# A nanobody against Type-1A pilin

An arginine stands on one strand of Type-1A pilin, next to a tryptophan on a neighbouring strand, in a surface ringed by loops. This site, on a building block of enterobacterial pili, is the target of a nanobody. All structures and binding effects here are computed predictions, not measurements.

Target sequence: MRQGWRAITRFRNGIPPMNHFAFKPAAWVSGACLLLTSSMALSQSMAKVDGGSVHFKGTVVNAGCAVDTNSIEQEVSMGQIRRDAFTGVGSWVDPVGFTITLTDCDISVSQSAGVAFQGPSDIHDPLVFAVANGPGSAIGVGLGIYDEQSNLIVPNSAPRAYKTLIDGTNVLHFIAKYRATEQLPVAGDASVTANFIVLYQ

Starting nanobody: QVQLQESGGGLVQPGGSLRLSCAASGSISSYKPVGWYRQPPGKQREWVATISTDGIPYYADSVKGRFAISRDNAKNTVYLQMNDLKPEDTAVYYCNADNPFDSSWGQGTQVTVSS

Predicted complex (target, then binder):
């Protein structure tokens, strides 16, 4: 019995080897039916293929809110701006709205929030961000950012306006615009990368 | 949109001083920033100085230490104190006030620095 089931011993469950059923009415019927059903119940084979890896990135912060995932690394499309739309040094064109969303806010921890934007300023106008500096870059334009209270945000400076927070989700509204910093801007890549910091009170 | 009017320009000797005023027809508290530009003879308009709502001033390198900008929101007026004037400061000086959707410019005041 035990040795007749060496294949079963190899399976470590004491199931008899693949022997033909004998319909022995009394005792064997139970064993034979189980053996037949075991053969019929064999799990289908499964293909195993090496997959890949998944990287999970996150941050736990000590603040009254979290920055929404879509706000952490957002791209604001400024579109294409004709050079002729600028009407001289100091002229503004292309107002485009964007937002920074704060989630999971707890006003028992923080009651207001402001945003500072960090990046290189224009060489002619310290109130606007410098555009990309390389071959094919635009010349004589900079990017300004206005807060919800219509303050032009000074690059690398503390915010002038703080939004009163509510529990849960808060949306901070901004407007980006291009400014001519030279009389006749040169067409090119006018991309700006600015980092932002949320300041809580 | 506010109307801006500059005044206080004139003829002055090198090393002299002038104070420019920019009077607004209405409240300038919503215009952030407010500042001064100048256009020298035969040259492009260039930035001179800007002041934020909270009174923080910014200056072009060519005027730092010689010019002082201030604003009086109660009087709707922006000032530019110009000291130690040089011939290179000869220009039409323009006042500017900006907000997110609008920009206002004055008609300018002539400053001439000549012996």
């Amino acid at each position: 019995m035990r040795q007749g089931w060496r294949a079963i011993t190899r399976f470590r469950n004491g199931i008899p080897p693949m022997n033909h059923f004998a319909f022995k009415p009394a005792a064997w019927v139970s064993g034979a039916c189980l053996l037949l059903t075991s053969s019929m119940a064999l799990s289908q084979s499964m293909a195993k293929v090496d997959g890949g890896s998944v990287h999970f990135k996150g941050t736990v912060v000590n603040a009254g809110c979290a920055v929404d995932t879509n706000s952490i690394e957002q791209e604001v499309s400024m579109g294409q701006i004709r050079r002729d739309a600028f009407t001289g040094v100091g002229s503004w064109v292309d107002p485009v709205g964007f937002t920074i969303t704060l989630t999971d806010c707890d006003i028992s921890v923080s009651q207001s929030a402001g945003v500072a934007f960090q990046g290189p300023s224009d060489i002619h106008d310290p109130l606007v961000f410098a555009v990309a500096n390389g071959p094919g870059s635009a010349i004589g334009v900079g990017l300004g950012i206005y807060d919800e209270q219509s303050n032009l945000i000074v690059p690398n400076s503390a915010p002038r306006a703080y939004k009163t927070l509510i529990d849960g989700t808060n949306v901070l509204h901004f407007i980006a615009k291009y400014r001519a910093t030279e009389q006749l801007p040169v067409a090119g890549d006018a991309s700006v990368t600015a980092n932002f910091i949320v300041l809580y009170q | 949109q506010v109307q801006l009017q500059e005044s206080g320009g004139g003829l002055v000797q090198p090393g002299g001083s002038l104070r420019l005023s920019c009077a607004a027809s209405g409240s300038i508290s919503s215009y952030k920033p407010v500042g001064w530009y100048r256009q020298p003879p035969g040259k492009q308009r260039e930035w001179v100085a800007t002041i934020s709502t909270d009174g923080i001033p910014y200056y072009a390198d060519s005027v730092k230490g010689r010019f002082a900008i201030s604003r009086d929101n109660a009087k709707n007026t922006v000032y530019l104190q110009m000291n130690d004037l040089k011939p290179e400061d000869t220009a039409v000086y323009y006042c500017n006030a900006d907000n997110p959707f609008d920009s206002s410019w004055g008609q300018g005041t002539q400053v001439t620095v000549s012996s």

Numbering runs sequentially along each chain, not by an antibody scheme. Target residues are marked "pilin", and all others are the nanobody's. Each step alters the parent sequence, meaning the best design so far.

## CDR2 and the flank of CDR3

Tyr58 in CDR2 rests against pilin Leu127 and Val154. Is Tyr58→Phe predicted to improve on the parent sequence? No, it is a step backward, and the complex can no longer be modelled reliably. Only the hydroxyl is removed, so it may matter, although these hydrophobic contacts do not explain why.

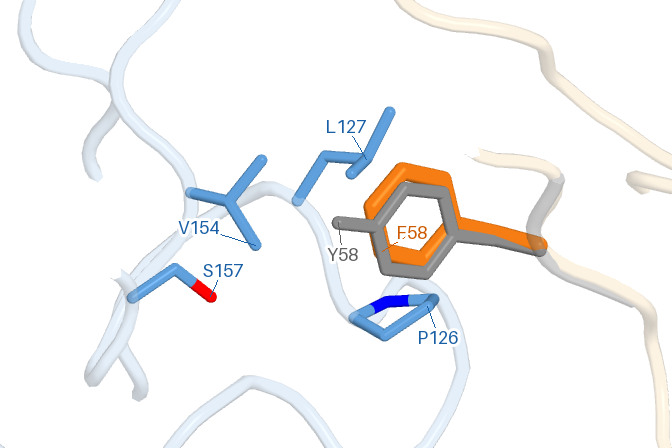
Tyr58→Phe laid onto the parent's pose near pilin Leu127 and Val154, with the old side chain gray, the new one orange and target residues blue. Throughout, dashed lines are the polar contacts of just the one model drawn; only those that persist from model to model count as bonds in the text.

Ser103 in CDR3 only grazes pilin Trp92. Would Tyr58→Phe + Ser103→Asp bind better or worse? Worse, by prediction, again with an uncertain placement. The added carboxylate does not rescue Phe58, and its own effect is unclear.

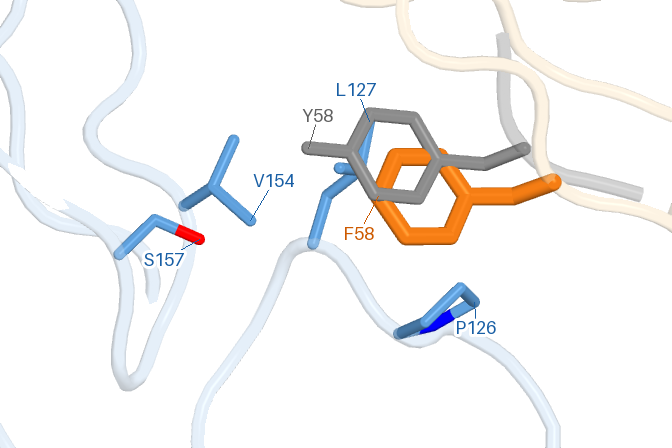
Tyr58→Phe beside pilin Pro126, Leu127, Val154 and Ser157.

## The CDR3 loop and its CDR2 neighbour

Asn99 in CDR3 hydrogen-bonds through its backbone to pilin Lys177. Would Asn99→Ser hurt binding? No, it is predicted to help, and Ser99 enters the parent sequence. The backbone bond persists, so the contacts do not explain the gain. A smaller polar side chain may simply sit more comfortably in this loop.

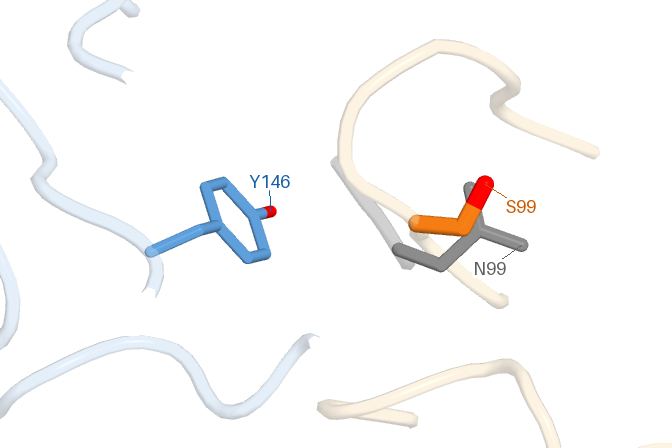
Asn99→Ser near pilin Tyr146.

Asp98 lies against pilin Trp92, hydrogen-bonds to it and forms a salt bridge with pilin Arg179. Pro100 touches pilin Tyr146, Ser150 and Ile175, and its backbone bonds to pilin Lys177. Is Asp98→Glu + Pro100→Ala an improvement? No, it is a large predicted setback, with no dependable model. Glutamate's extra carbon could misplace the charge, while alanine could loosen the loop, and this step cannot separate the two.

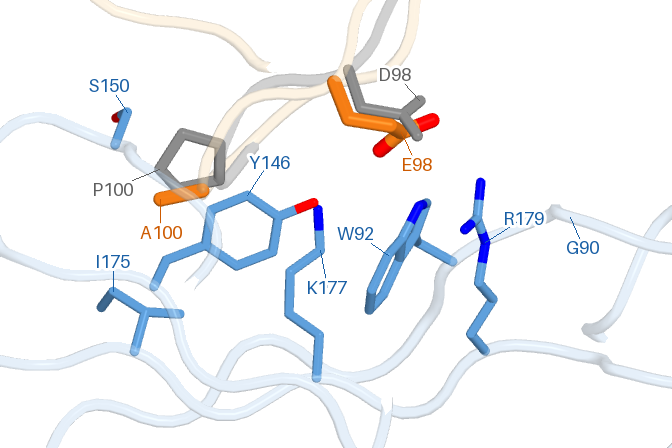
Asp98→Glu + Pro100→Ala among pilin Trp92, Tyr146, Ile175, Lys177 and Arg179.

Tyr58 covers pilin Leu127 and Val154, while Ser99 supplies a backbone bond to pilin Lys177. Would Tyr58→Leu + Ser99→Tyr bind better or worse? Much worse, the prediction says, and the arrangement becomes doubtful. Leucine lacks both the ring and the hydroxyl, and a tyrosine at 99 may crowd the loop.

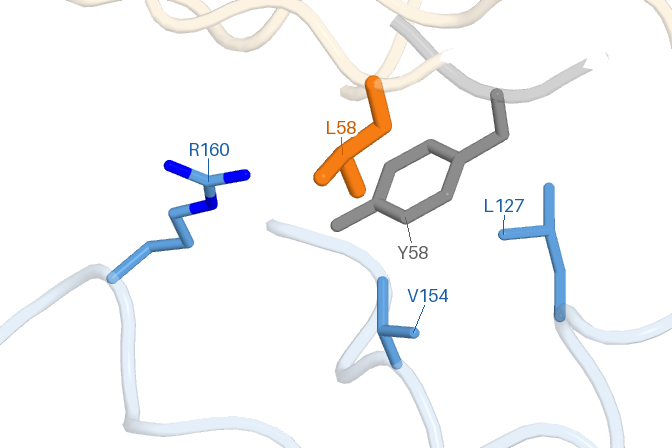
Tyr58→Leu beside pilin Leu127, Val154 and Arg160.

Would Tyr58→Phe + Ser103→Tyr hurt, altering the ring over pilin Leu127 and the serine at the edge of pilin Trp92? Yes, it is predicted to hurt badly, leaving no trustworthy complex. Phe58 is already unfavourable alone. Bulk at 103 may add to the cost, though the parent sequence has changed since that comparison.

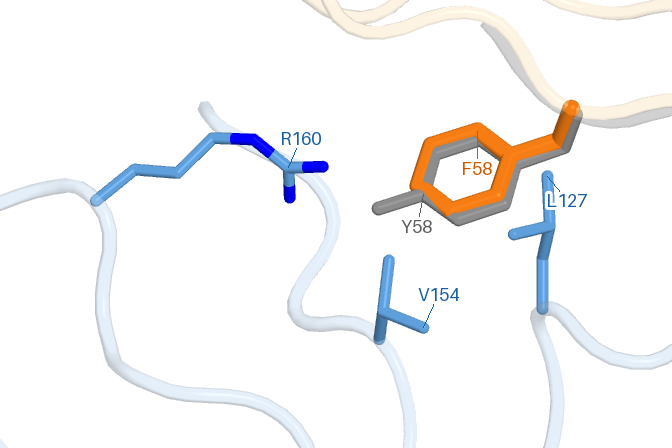
Tyr58→Phe laid onto the parent's pose near pilin Leu127, Val154 and Arg160.

Asn96, at the base of CDR3, hydrogen-bonds to pilin Arg179. Is Asn96→Trp an improvement? No, predicted binding declines. The tryptophan only brushes the arginine. Framework Tyr37 and Gln44 gain contact with pilin Arg179 and Glu182 respectively, while Asp54 in CDR2 loses its close packing with pilin Arg160. The indole probably shifts the interface without replacing the hydrogen bond accepted by the small amide.

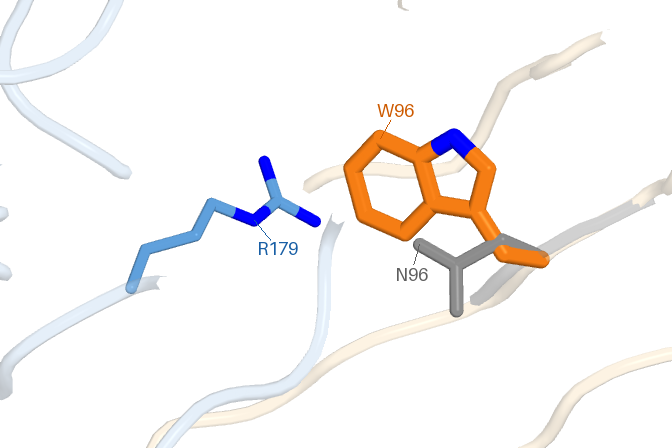
Asn96→Trp beside pilin Arg179.

## CDR1 and the tip of CDR3

Pro33 in CDR1 sits against pilin Leu152, and Tyr58 against pilin Leu127 and Val154. Would Pro33→Asn + Tyr58→Val bind better or worse? Far worse, as modelled, with no clear binding arrangement. Asparagine brings a polar group to a leucine and valine has much less reach than tyrosine, so either hydrophobic contact could suffer.

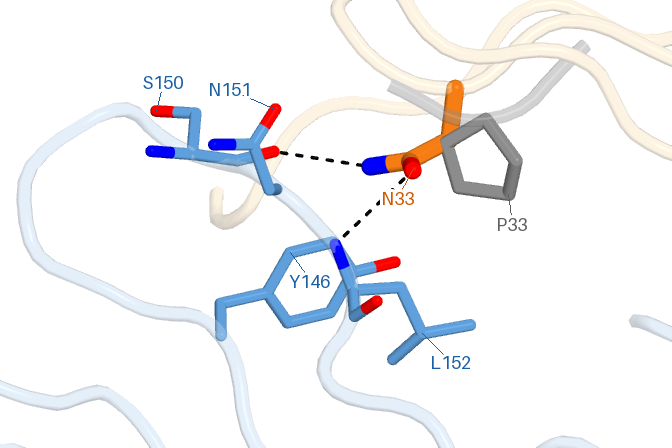
Pro33→Asn near pilin Tyr146, Ser150, Asn151 and Leu152.

Phe101 in CDR3 contacts pilin Pro95 and Ile175, close to the backbone bond from Ser99 to pilin Lys177. Would Ser99→Thr + Phe101→Asp hurt? Yes, the predicted loss is large and the placement unreliable. A charge against nonpolar side chains is a plausible cause, though threonine's branching could also strain the loop.

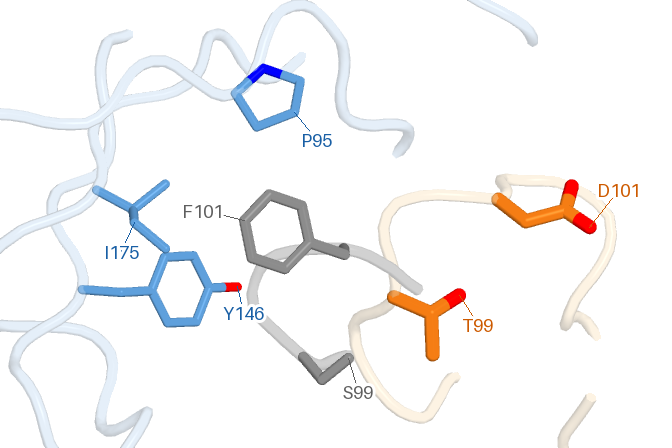
Ser99→Thr + Phe101→Asp laid onto the parent's pose near pilin Pro95, Tyr146 and Ile175.

Is Pro33→Phe + Tyr58→Phe, which changes the partners of pilin Leu152 and Leu127, an improvement? No, it is predicted to be far poorer, and the model is uncertain. Both new residues are hydrophobic, so that property alone seems insufficient. Phe33 may be too large, but Phe58 carries its own penalty.

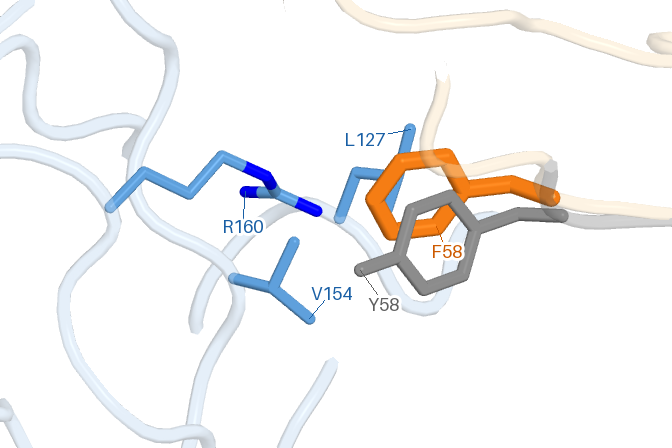
Tyr58→Phe laid onto the parent's pose beside pilin Leu127, Val154 and Arg160.

Would Pro33→Leu + Ser99→Asp, at the contacts with pilin Leu152 and Lys177, bind better or worse? Much worse in the prediction, with no settled complex. Leucine gives up proline's backbone constraint, which may shape CDR1. Aspartate might seem suited to a lysine, but position 99 meets it through the backbone, so a salt bridge is not assured.

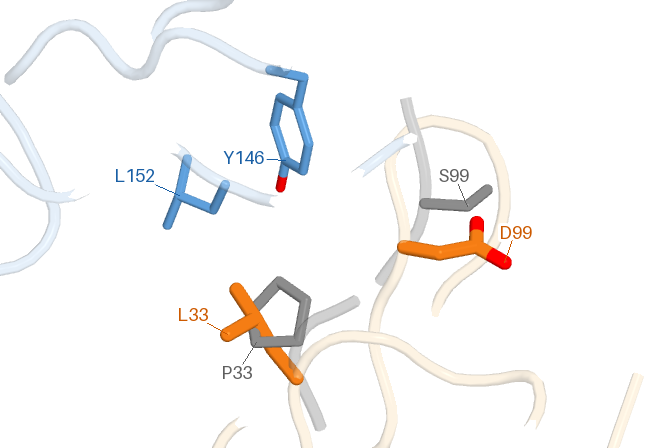
Pro33→Leu + Ser99→Asp near pilin Tyr146 and Leu152.

## Around pilin Tyr146 and Ile175

Ser99 and Pro100 both make backbone bonds to pilin Lys177, and the proline touches pilin Tyr146, Ser150 and Ile175. Would Ser99→Asn + Pro100→Ala hurt? No, it is predicted to help, and both substitutions are carried forward. Ala100 keeps the pilin Tyr146 contact, the bonds to pilin Lys177 remain, and its backbone gains a hydrogen bond to pilin Ser150. Packing against pilin Ser150 and Ile175 is lost, as is Phe101's contact with pilin Pro95.

With Asn99 restored, this design differs from the start only by Ala100. The likely benefit is the backbone NH, which proline lacks. This also makes Glu98 the likelier culprit in the earlier Asp98→Glu + Pro100→Ala step.

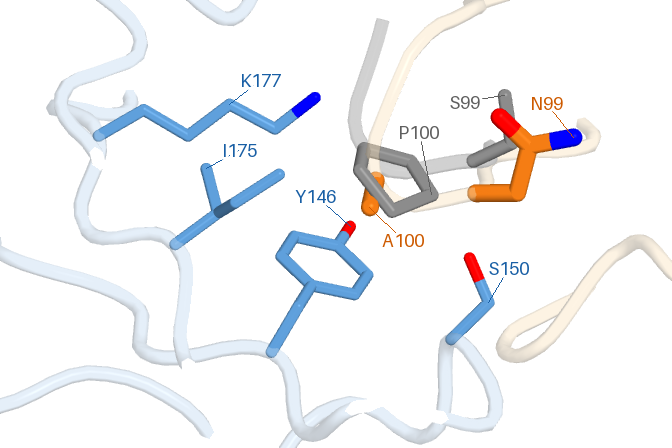
Ser99→Asn + Pro100→Ala among pilin Tyr146, Ser150, Ile175 and Lys177.

Asp98 engages pilin Trp92 and Arg179, and Phe101 leans on pilin Ile175. Is Asp98→Gly + Phe101→Gln an improvement? No, predicted binding falls sharply and no arrangement is convincing. The pair removes both a salt bridge and an aromatic contact, and either could account for the loss.

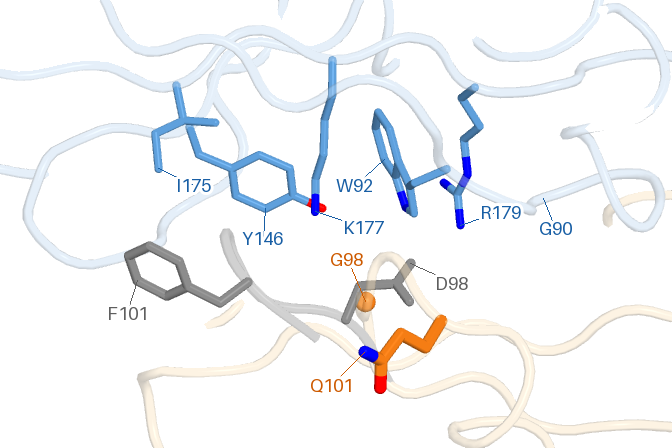
Asp98→Gly + Phe101→Gln laid onto the parent's pose near pilin Trp92, Ile175 and Arg179.

Tyr58 still lies over pilin Leu127 and Val154, and Asn99 bonds to pilin Lys177. Would Tyr58→Ser + Asn99→Glu bind better or worse? Far worse, by computation, with the placement in doubt. Serine keeps a hydroxyl but probably cannot cover the hydrophobic patch, and glutamate's contribution cannot be separated.

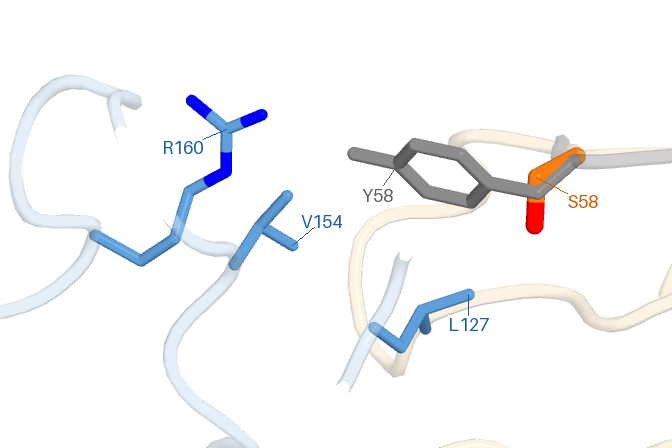
Tyr58→Ser laid onto the parent's pose near pilin Leu127, Val154 and Arg160.

Thr53 in CDR2 scarcely reaches pilin Asn151, while Ala100 touches pilin Tyr146 and makes backbone bonds to pilin Ser150 and Lys177. Would Thr53→Ser + Ala100→Gln hurt? No, it should help, according to the prediction, and both join the parent sequence. Ser53 hydrogen-bonds to pilin Asn151. Gln100 keeps alanine's interactions, adds packing with pilin Glu148, Ser150 and Ile175, and hydrogen-bonds to the pilin Glu148 backbone. Lys32 in CDR1 loses its backbone bond to pilin Leu152. Glutamine seems to fill the space while keeping a free NH, but either substitution could supply the gain.

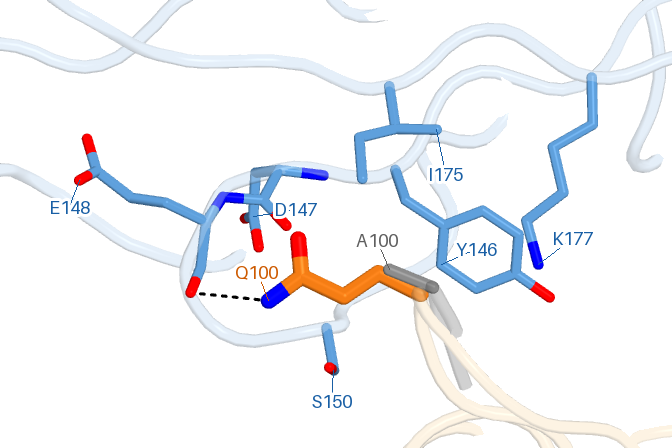
Ala100→Gln among pilin Tyr146, Glu148, Ser150, Ile175 and Lys177.

Pro33 now touches pilin Tyr146 as well as Leu152, and Gln100 spans pilin Tyr146, Glu148, Ser150 and Ile175. Is Pro33→Leu + Gln100→Ala an improvement? No, it is a large predicted step backward, without a reliable model. Alanine gives up glutamine's reach, but it was accommodated before, so suspicion falls more on Leu33.

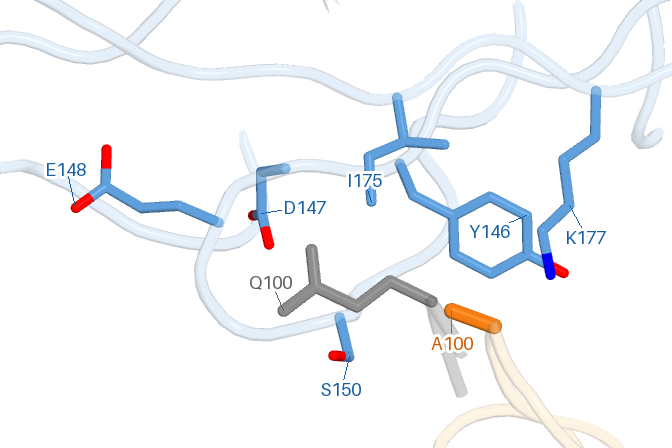
Gln100→Ala among pilin Tyr146, Glu148, Ser150, Ile175 and Lys177.

## What the pilin surface asks for

The best design carries Thr53→Ser + Pro100→Gln relative to the start. It is predicted to bind far better, with a confidently modelled interface.

Final nanobody: QVQLQESGGGLVQPGGSLRLSCAASGSISSYKPVGWYRQPPGKQREWVATISSDGIPYYADSVKGRFAISRDNAKNTVYLQMNDLKPEDTAVYYCNADNQFDSSWGQGTQVTVSS

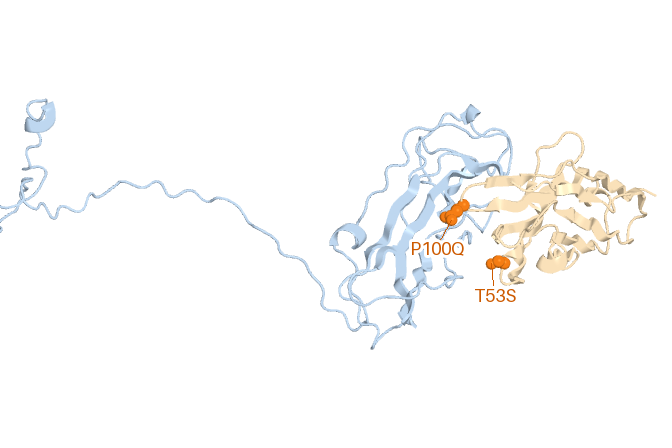
The final complex, with the target pale blue, the binder pale orange and side chains that differ from the start as orange spheres.

The predictions favor short polar partners for pilin Arg179: Asn96 for a hydrogen bond, and Asp98 for a salt bridge and a bond to pilin Trp92. Position 99 suits a small neutral residue, serine or asparagine, whose backbone meets pilin Lys177. Position 100 suits a free backbone NH, with glutamine reaching pilin Glu148 in the best design, where Ser53 also bonds to pilin Asn151.

They also favor keeping Pro33 against pilin Tyr146 and Leu152, Phe101 against pilin Ile175, and Tyr58 over pilin Leu127 and Val154. In the final model, Tyr58 also hydrogen-bonds to pilin Arg160, a possible reason for keeping its hydroxyl. Asp54's salt bridge to that arginine and the framework contacts of Tyr37, Gln44, Arg45, Trp47 and Trp105 persist, but are untested.

The clearest substitutions to avoid are phenylalanine at 58 and tryptophan at 96. Replacing Pro33, Asp98 or Phe101, or putting bulk or negative charge at 99 or 103, also looks unfavourable, although that evidence comes only from paired substitutions.